Designing a nanobody against a ribonuclease P protein

How does a binder grip a surface where charged side chains surround a few hydrophobic ones? This site, on the ribonuclease P protein component from Chloroflexota, combines a helix rich in arginine, the edge of a strand, and a tail ending in leucine and aspartates. The binder, a 126-residue nanobody, has to meet all three chemistries at once.

Target sequence: MQKRFRLTRTDDFKRVRQTGKSFAHPLVVLVIQAHDSKEHLKIGITAGKTVGIAVHRNRAKRLLREAMRMLIPNIASGYDLILVARQKLVTASLTDTRSALINLFQRANLLTKLDD

Starting nanobody: DVQLVESGGGLVQAGGSLRLSCAASGFTFGDHYMYWGRQAPGKGREWVSGINNDGSTTAYASSVKGRFTISRDNAKNTLYLQMNNLKPEDTALYYCVKRTIIEDPPYFYFEVKFYWGQGTQVTVSS

A model of the two together, with the target as the first chain:
Amino acid sequence: MQKRFRLTRTDDFKRVRQTGKSFAHPLVVLVIQAHDSKEHLKIGITAGKTVGIAVHRNRAKRLLREAMRMLIPNIASGYDLILVARQKLVTASLTDTRSALINLFQRANLLTKLDD
Amino acid sequence: DVQLVESGGGLVQAGGSLRLSCAASGFTFGDHYMYWGRQAPGKGREWVSGINNDGSTTAYASSVKGRFTISRDNAKNTLYLQMNNLKPEDTALYYCVKRTIIEDPPYFYFEVKFYWGQGTQVTVSS
């Protein structure tokens, strides 16, 4: 049951990756889709096959997760978000990762907003 | 346990003012975005105003901008809403709202949830 529930949450974000609006950075892609509820904010982190073997994919995802912990307080609600790690992220620093995310969220007009 | 206790509501004539307070406990207040929401009779909940962790950024619904001022005192764990030039359409139950970040380790997922207090009634007579 717990594994099925977790996989279901991952699958819930597959649609966002396919139909959402994308913003690209060399390290990571941000995909956003607006939600009807302004109280809604869900964020998924994934890595594509091009990132490499499972060890590299997990490293890239952990790096994004750590950088996101610092940024989520400043991200607007009302969206589903997906962060897709790219190959170069495997060797990036936490500082570079945070800068990439700030860049993407600023371009998406989602940073420093309290609610939209 | 998280507690949000609103106060300062009441009956006021149109054009009047009220100051709402929200006493917060059970979490590190200064680490969280805080909001005021409201619910008019027979209507859904709506966003009124928000404020970031240290109070440096605020936001307002267009219907209240210029009339309402959100503020916080992190040393006292208290959120405020100064409401001026009140109108009958401002009549509602006003809620203090906490934004909460939920992770789901070991998975790579975040969810944001909002915790609403019990509310304080504001009634504006014409």
């Amino acid at each position: 049951m717990q594994k099925r529930f977790r996989l279901t949450r991952t699958d819930d974000f597959k649609r966002v990756r396919q139909t959402g609006k994308s913003f690209a950075h060399p390290l990571v892609v941000l995909v956003i889709q607006a939600h009807d509820s302004k109280e809604h904010l869900k964020i998924g982190i994934t890595a594509g096959k091009t990132v490499g073997i499972a060890v590299h994919r997990n490293r890239a995802k952990r790096l994004l997760r750590e950088a996101m912990r610092m940024l989520i307080p400043n991200i607007a609600s009302g969206y589903d978000l997906i962060l897709v790690a790219r190959q170069k992220l495997v060797t990036a620093s936490l500082t570079d990762t945070r800068s990439a995310l700030i860049n993407l969220f600023q371009r998406a007009n989602l940073l420093t907003k309290l609610d939209d | 346990d998280v507690q949000l206790v609103e106060s300062g509501g009441g009956l006021v004539q149109a054009g009047g003012s009220l100051r709402l307070s929200c006493a917060a406990s059970g979490f590190t207040f200064g680490d969280h975005y805080m909001y005021w929401g409201r619910q008019a009779p027979g209507k859904g909940r709506e966003w009124v105003s928000g404020i970031n962790n240290d109070g440096s950024t605020t936001a307002y619904a267009s219907s209240v901008k210029g009339r309402f001022t959100i503020s916080r005192d992190n040393a006292k764990n208290t959120l405020y809403l100064q409401m001026n030039n009140l109108k009958p359409e401002d009549t509602a139950l006003y809620y203090c709202v906490k934004r909460t970040i939920i992770e789901d380790p070991p998975y790579f997922y975040f969810e944001v949830k909002f915790y609403w207090g019990q509310g304080t009634q504001v009634t504006v007579s014409s």

Residues are numbered sequentially along each chain, not by an antibody scheme. All structures and outcomes here are a model's predictions, plausible but unverified by experiment. Mutations are always in the binder, and each design is compared with the reference, the best design up to that point. The starting nanobody is the first reference.

Design 1. What does T58Y+F114R do? Binder T58, in CDR2, only grazes target L114, while F114, in CDR3, rests against target E39 and S77. Result: The pair underperforms in silico by a wide margin and is dropped. The model cannot place this binder reliably, so there are no new contacts to read, and neither mutation can be blamed alone.

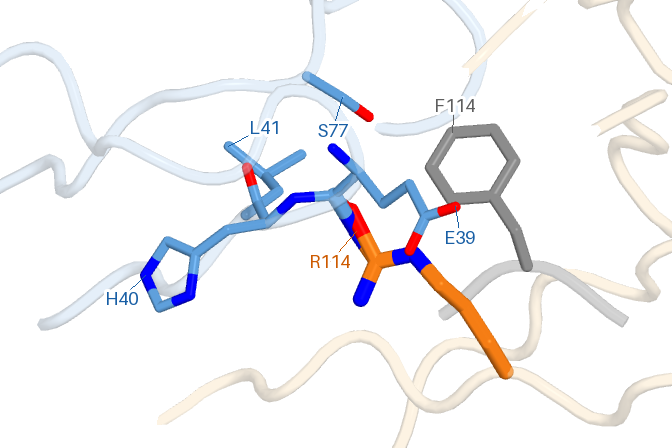
F114R beside target E39, H40, L41 and S77, with the old side chain gray, the new one orange and target residues blue. Dashes in these pictures mark polar contacts in a single prediction; the text follows the consensus of the predictions, so the two can differ.

Design 2. What happens when F110Y adds a hydroxyl in CDR3? Binder F110 pairs its backbone with target I43 and nestles among target I43, R65, M68, R69 and I72. Result: The mutation is predicted to be strongly deleterious and is not kept. No dependable pose emerges. This largely hydrophobic pocket probably lacks either room or a hydrogen-bond partner for the hydroxyl.

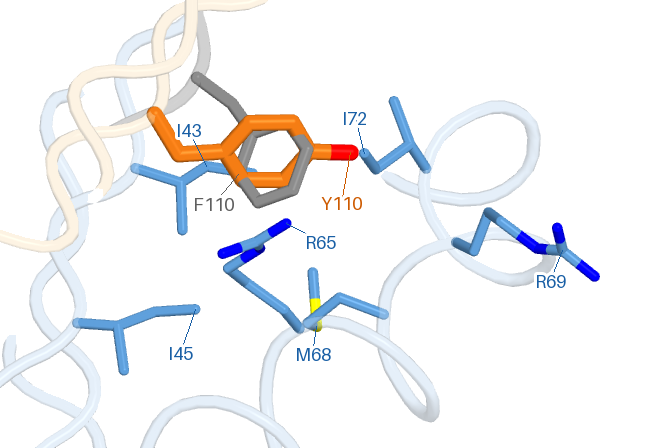
F110Y among target I43, I45, R65, M68, R69 and I72.

Design 3. How does Y33K fare in CDR1? Binder Y33 lies against target P73, N74 and L114, hydrogen-bonding to the P73 and N74 backbone and the N74 side chain. Result: Y33K is predicted to boost binding and becomes the reference. The lysine keeps a hydrogen bond to target N74 and the contact with L114, while binder R99 gains a hydrogen bond to target S77. A slender, flexible side chain may fit between these target loops more easily than a ring.

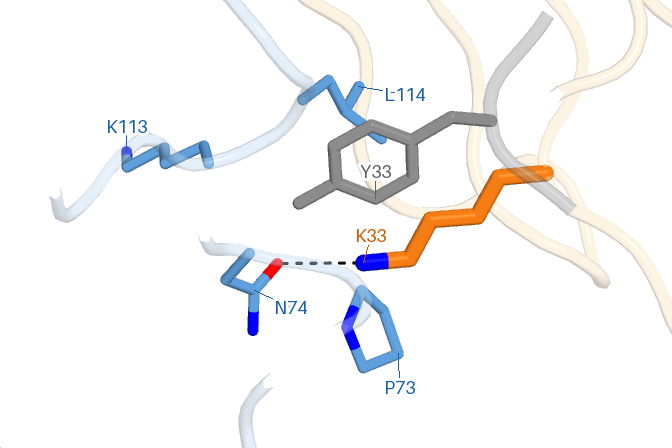
Y33K with target P73, N74, K113 and L114.

Design 4. What comes of Y107D+V112F in CDR3? The backbone of binder Y107 hydrogen-bonds to target R65. Binder V112 touches target L41 and pairs with its backbone. Result: This design is expected to be a much weaker binder and is discarded. Its placement is uncertain. A phenyl ring might crowd the strand pairing, but that cannot be separated from the effect of the aspartate.

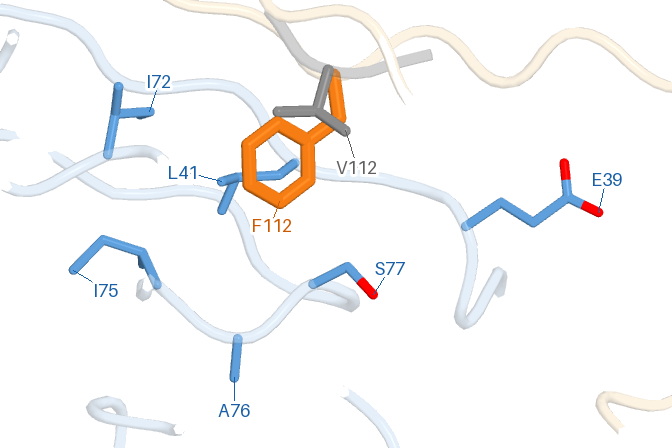
V112F near target E39, L41, I72, I75 and S77.

Design 5. What does F114R do by itself? The binder's phenylalanine still leans on target E39 and S77. Result: The design underperforms in silico, so F114 stays. The arginine hydrogen-bonds to target S77 and the E39 backbone and forms a salt bridge with target D115. Binder K33 and W47 also gain hydrogen bonds, but R99 loses its bond to target S77. The new polar contacts may not repay the cost of shedding water and giving up the ring.

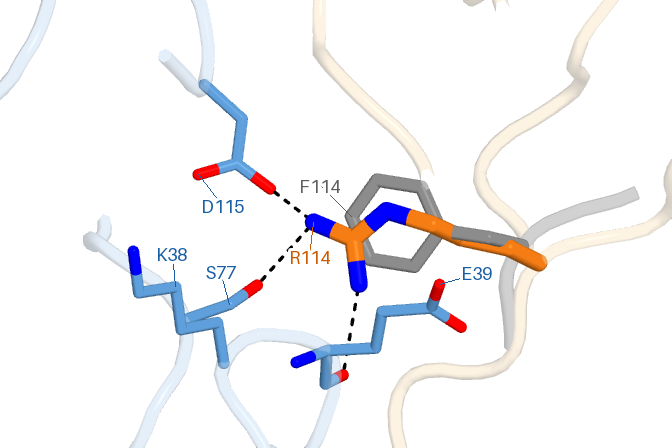
F114R with target K38, E39, S77 and D115.

Design 6. How does A59N+K113R compare? Binder A59, in CDR2, touches target L114, and the binder's own K113, in CDR3, has no lasting target contact. Result: The pair is predicted to be beneficial, and both mutations enter the reference. N59 keeps the L114 contact and hydrogen-bonds to the target D115 backbone, as binder Y35 now does too. Binder K33 gains bonds to the backbone of target P73 and K113. Binder R113 has no lasting contact either, so N59 securing the target's tail is the likelier explanation, though neither mutation is tested alone.

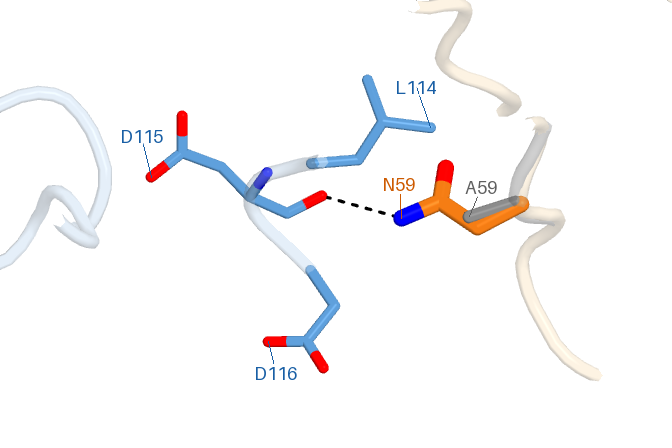
A59N near target L114, D115 and D116, with the old binder laid onto the new pose.

Design 7. What is the effect of Y107W+F108L? Binder Y107 contacts target R6 and, through its backbone, R65. Binder F108 pairs its backbone with target I45 and sits against I45, K61, R62 and R65. Result: Together they are predicted to diminish binding sharply and are left behind. W107 meets target R9 instead. L108 keeps the backbone pairing but loses side-chain contact with target I45 and R62, and binder E103 gains a salt bridge to R65. Leucine may underfill the phenylalanine's space, although the tryptophan could also contribute.

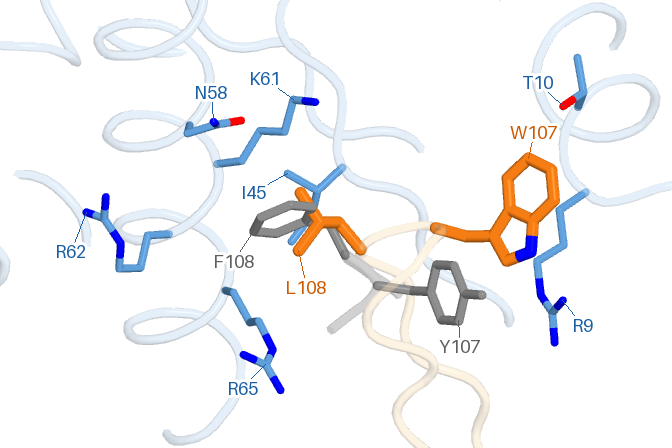
Y107W+F108L with target R9, I45, K61, R62 and R65.

Design 8. What follows when G50I adds a side chain in CDR2? Binder G50 just brushes target L114. Result: A weaker binder is expected, and glycine is retained. The isoleucine makes no persistent target contact. Binder K33 and Y35 lose touch with target L114, and K33 loses its bond to the target K113 backbone. The added bulk probably disturbs the seating of the tail.

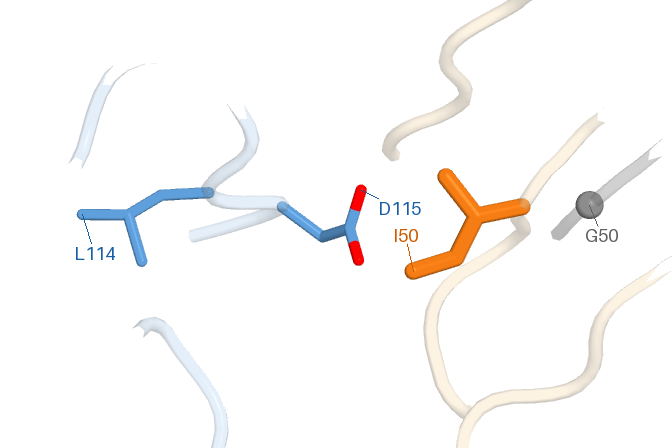
G50I beside target L114 and D115.

Design 9. What about an aromatic ring there, G50Y? The reference glycine again makes only glancing contact with target L114. Result: G50Y underperforms heavily in silico and is rejected. The tyrosine merely skims target T112. Binder K33 loses its hold on target K113 and L114, and Y35 its bond to the D115 backbone. Both substitutions suggest that glycine leaves space the tail needs.

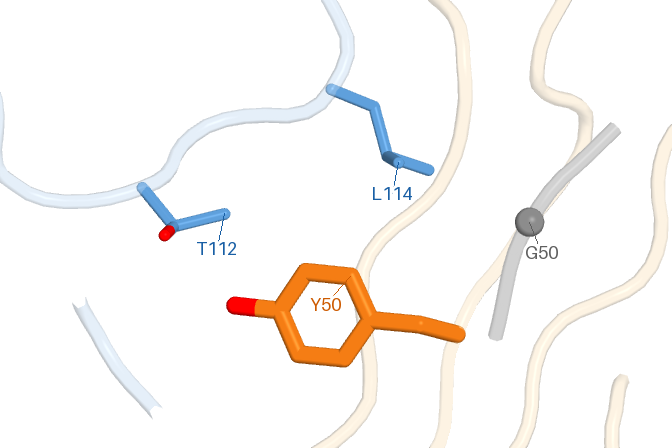
G50Y beside target T112 and L114.

Design 10. How does the polar mutation F108Q behave? The ring of binder F108 lies between target I45 and the long side chains of K61, R62 and R65. Result: The prediction is strongly deleterious, so F108 remains. The model finds no trustworthy arrangement. Lysine and arginine have hydrophobic stems and charged tips, both of which can favor an aromatic face, and glutamine probably cannot substitute. This also makes leucine a plausible contributor to the loss in design 7.

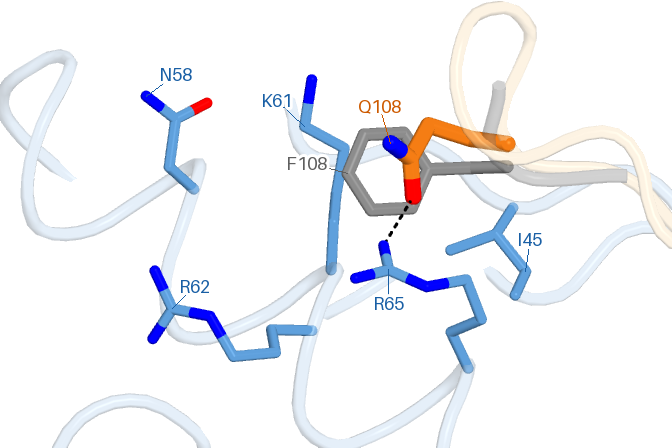
F108Q among target I45, K61, R62 and R65.

Design 11. Does side-chain length matter in E103D? Binder E103, in CDR3, runs alongside target R69 and forms a salt bridge with it. Result: The change is predicted to be neutral, and the reference stands. Aspartate bridges to both target R65 and R69, while binder V112 loses contact with target I72. Either acid seems able to serve these arginines.

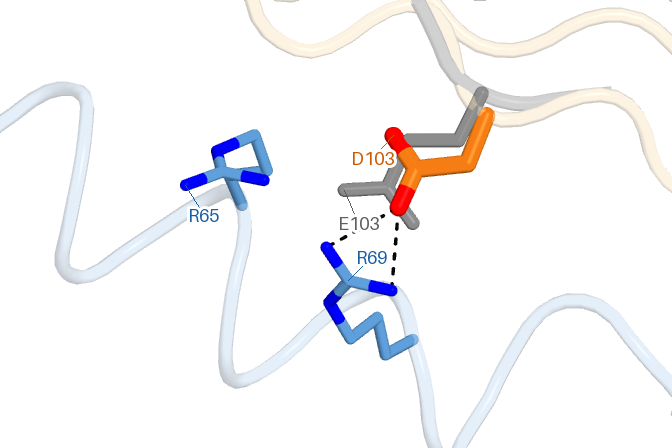
E103D with target R65 and R69.

Design 12. What does the reversion K33Y do in the current reference? Binder K33 hydrogen-bonds to the backbone of target P73 and K113 and touches target K113 and L114. Result: Restoring tyrosine is predicted to diminish binding greatly, so lysine stays. The ring contacts only target P73. Binder Y35 and N59 lose their bonds to the target D115 backbone, and T57 leaves target K113, although binder D104 gains a salt bridge to target R6. Lysine appears to support the whole network around the tail.

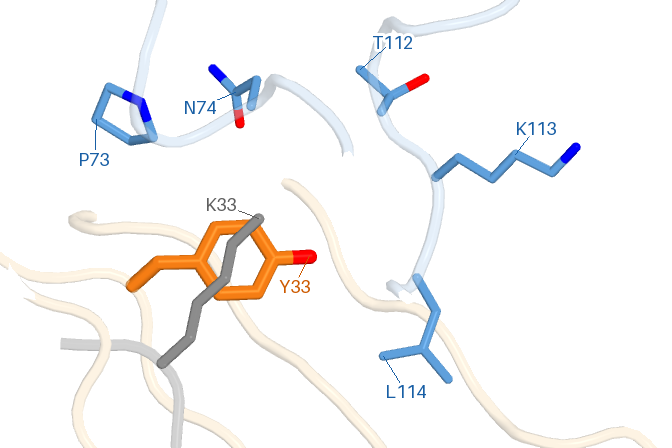
K33Y with target P73, N74, K113 and L114.

Design 13. What happens when Y35F removes a hydroxyl in CDR1? Binder Y35 touches target L114 and D115 and hydrogen-bonds to both the backbone and side chain of D115. Result: The design is expected to be a far weaker binder and is set aside. Phenylalanine keeps no stable target contact, and bonds from binder N59 to target D115 and from binder R99 to target S77 disappear. The hydroxyl probably anchors the tail for its neighbors.

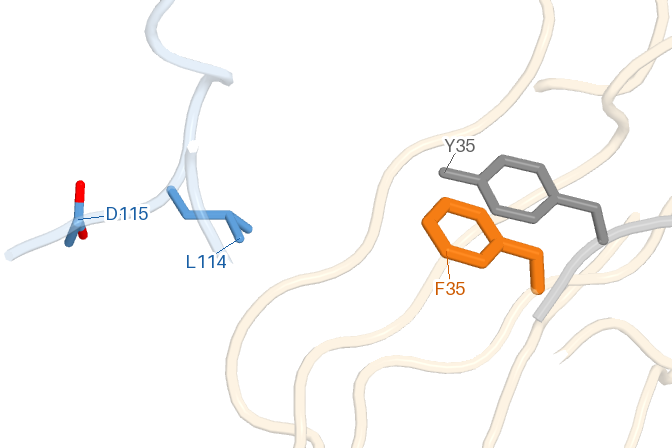
Y35F beside target L114 and D115.

Design 14. How does the smaller side chain of Y107S fare? Binder Y107 rests its ring on target R6 and bonds to target R65 through its backbone. Result: It performs about equally in silico and is not adopted. Serine only lightly meets target R6 and T8. The backbone of binder P105 picks up a bond to target R65, while binder R113 comes near the like-charged target R4. The ring at 107 seems dispensable.

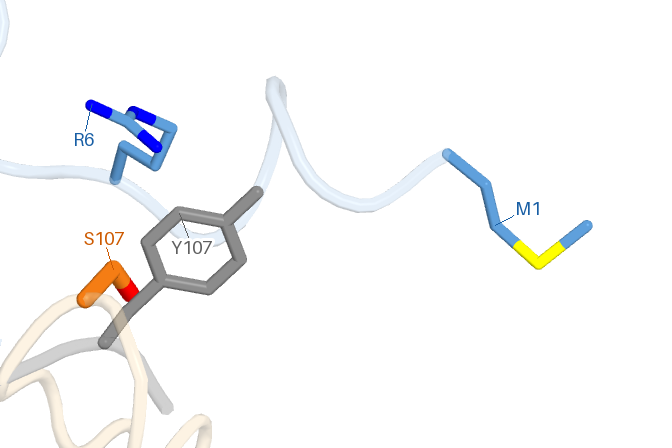
Y107S near target M1 and R6.

Design 15. What does N52V do in CDR2? Binder N52 touches target L114 without hydrogen-bonding to the target. Result: This design outperforms the reference in silico and replaces it. Valine contacts both target K113 and L114. Binder K33 regains a bond to target N74, and framework W47 meets target D116. Contacts lapse between binder T57 and target L114, Y107 and target R6, and V112 and target I72. A small hydrophobic group probably suits the leucine and the lysine stem better than an amide does.

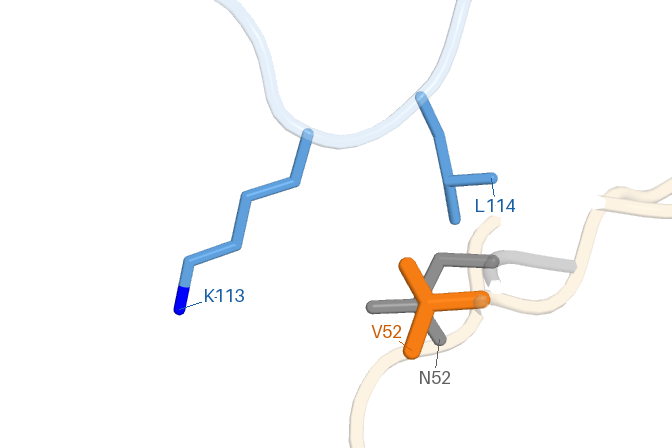
N52V with target K113 and L114.

Design 16. What is the effect of R99I in CDR3? Binder R99 hydrogen-bonds to target S77 and the backbone of I72 and I75, and forms a salt bridge with D115. Result: R99I is predicted to be highly deleterious and is not carried forward. Isoleucine scarcely reaches target P73, and the binder shifts. Binder K33 loses its bonds to target P73, N74 and K113, despite new contacts from W47 to target L114 and V112 to target I72. Arginine likely ties the target's loop and tail together in a way a nonpolar side chain cannot.

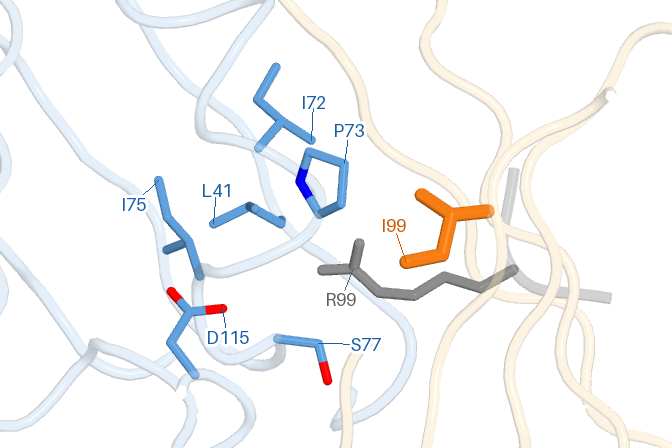
R99I with target I72, P73, I75, S77 and D115.

Design 17. How does E103L+Y109G turn out? Binder E103 forms its salt bridge with target R69, and Y109, also in CDR3, lies against target L7 and K42. Result: A much weaker binder is expected, and the reference is unchanged. The model settles on no reliable pose. Losing the charge pair could matter, as could replacing a ring with flexible glycine between strand-pairing residues, but the two effects are not separated.

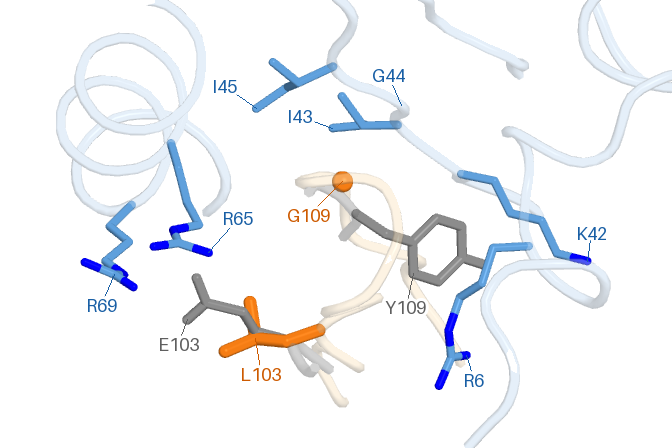
E103L+Y109G near target K42, I43, I45, R65 and R69, with the variant laid onto the earlier design's pose.

The best design overall is design 15, which carries Y33K+N52V+A59N+K113R. It far outperforms the starting nanobody in silico, and its interface is modelled with confidence.

Final nanobody: DVQLVESGGGLVQAGGSLRLSCAASGFTFGDHKMYWGRQAPGKGREWVSGIVNDGSTTNYASSVKGRFTISRDNAKNTLYLQMNNLKPEDTALYYCVKRTIIEDPPYFYFEVRFYWGQGTQVTVSS

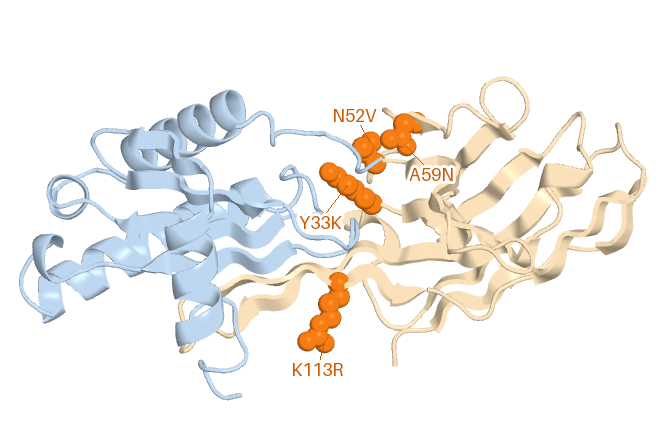
The whole final complex, with the target pale blue, the binder pale orange and side chains that differ from the start as orange spheres.

What does this target want from a binder? The predictions favor a CDR3 that extends the target's sheet, with binder positions 108, 110 and 112 pairing with the backbone of target I45, I43 and L41. They favor phenylalanine at 108 and 110, and also at 114 beside target E39. Either acid suits binder position 103, facing target R69, while 107 tolerates serine.

Around the target's P73 loop and its tail, the predictions favor well-placed hydrogen-bond donors: lysine at binder position 33, tyrosine at 35, arginine at 99 and probably asparagine at 59. Target L114 appears best served by a small hydrophobic residue at 52 and open space at glycine 50.

The predictions argue against bulk at 50, a return to tyrosine at 33, a hydroxyl at 110, glutamine at 108, arginine at 114, and stripping the polar groups from 35 or 99. Binder Y109 and V112 are changed only in unfavorable pairs, so keeping them is the cautious choice.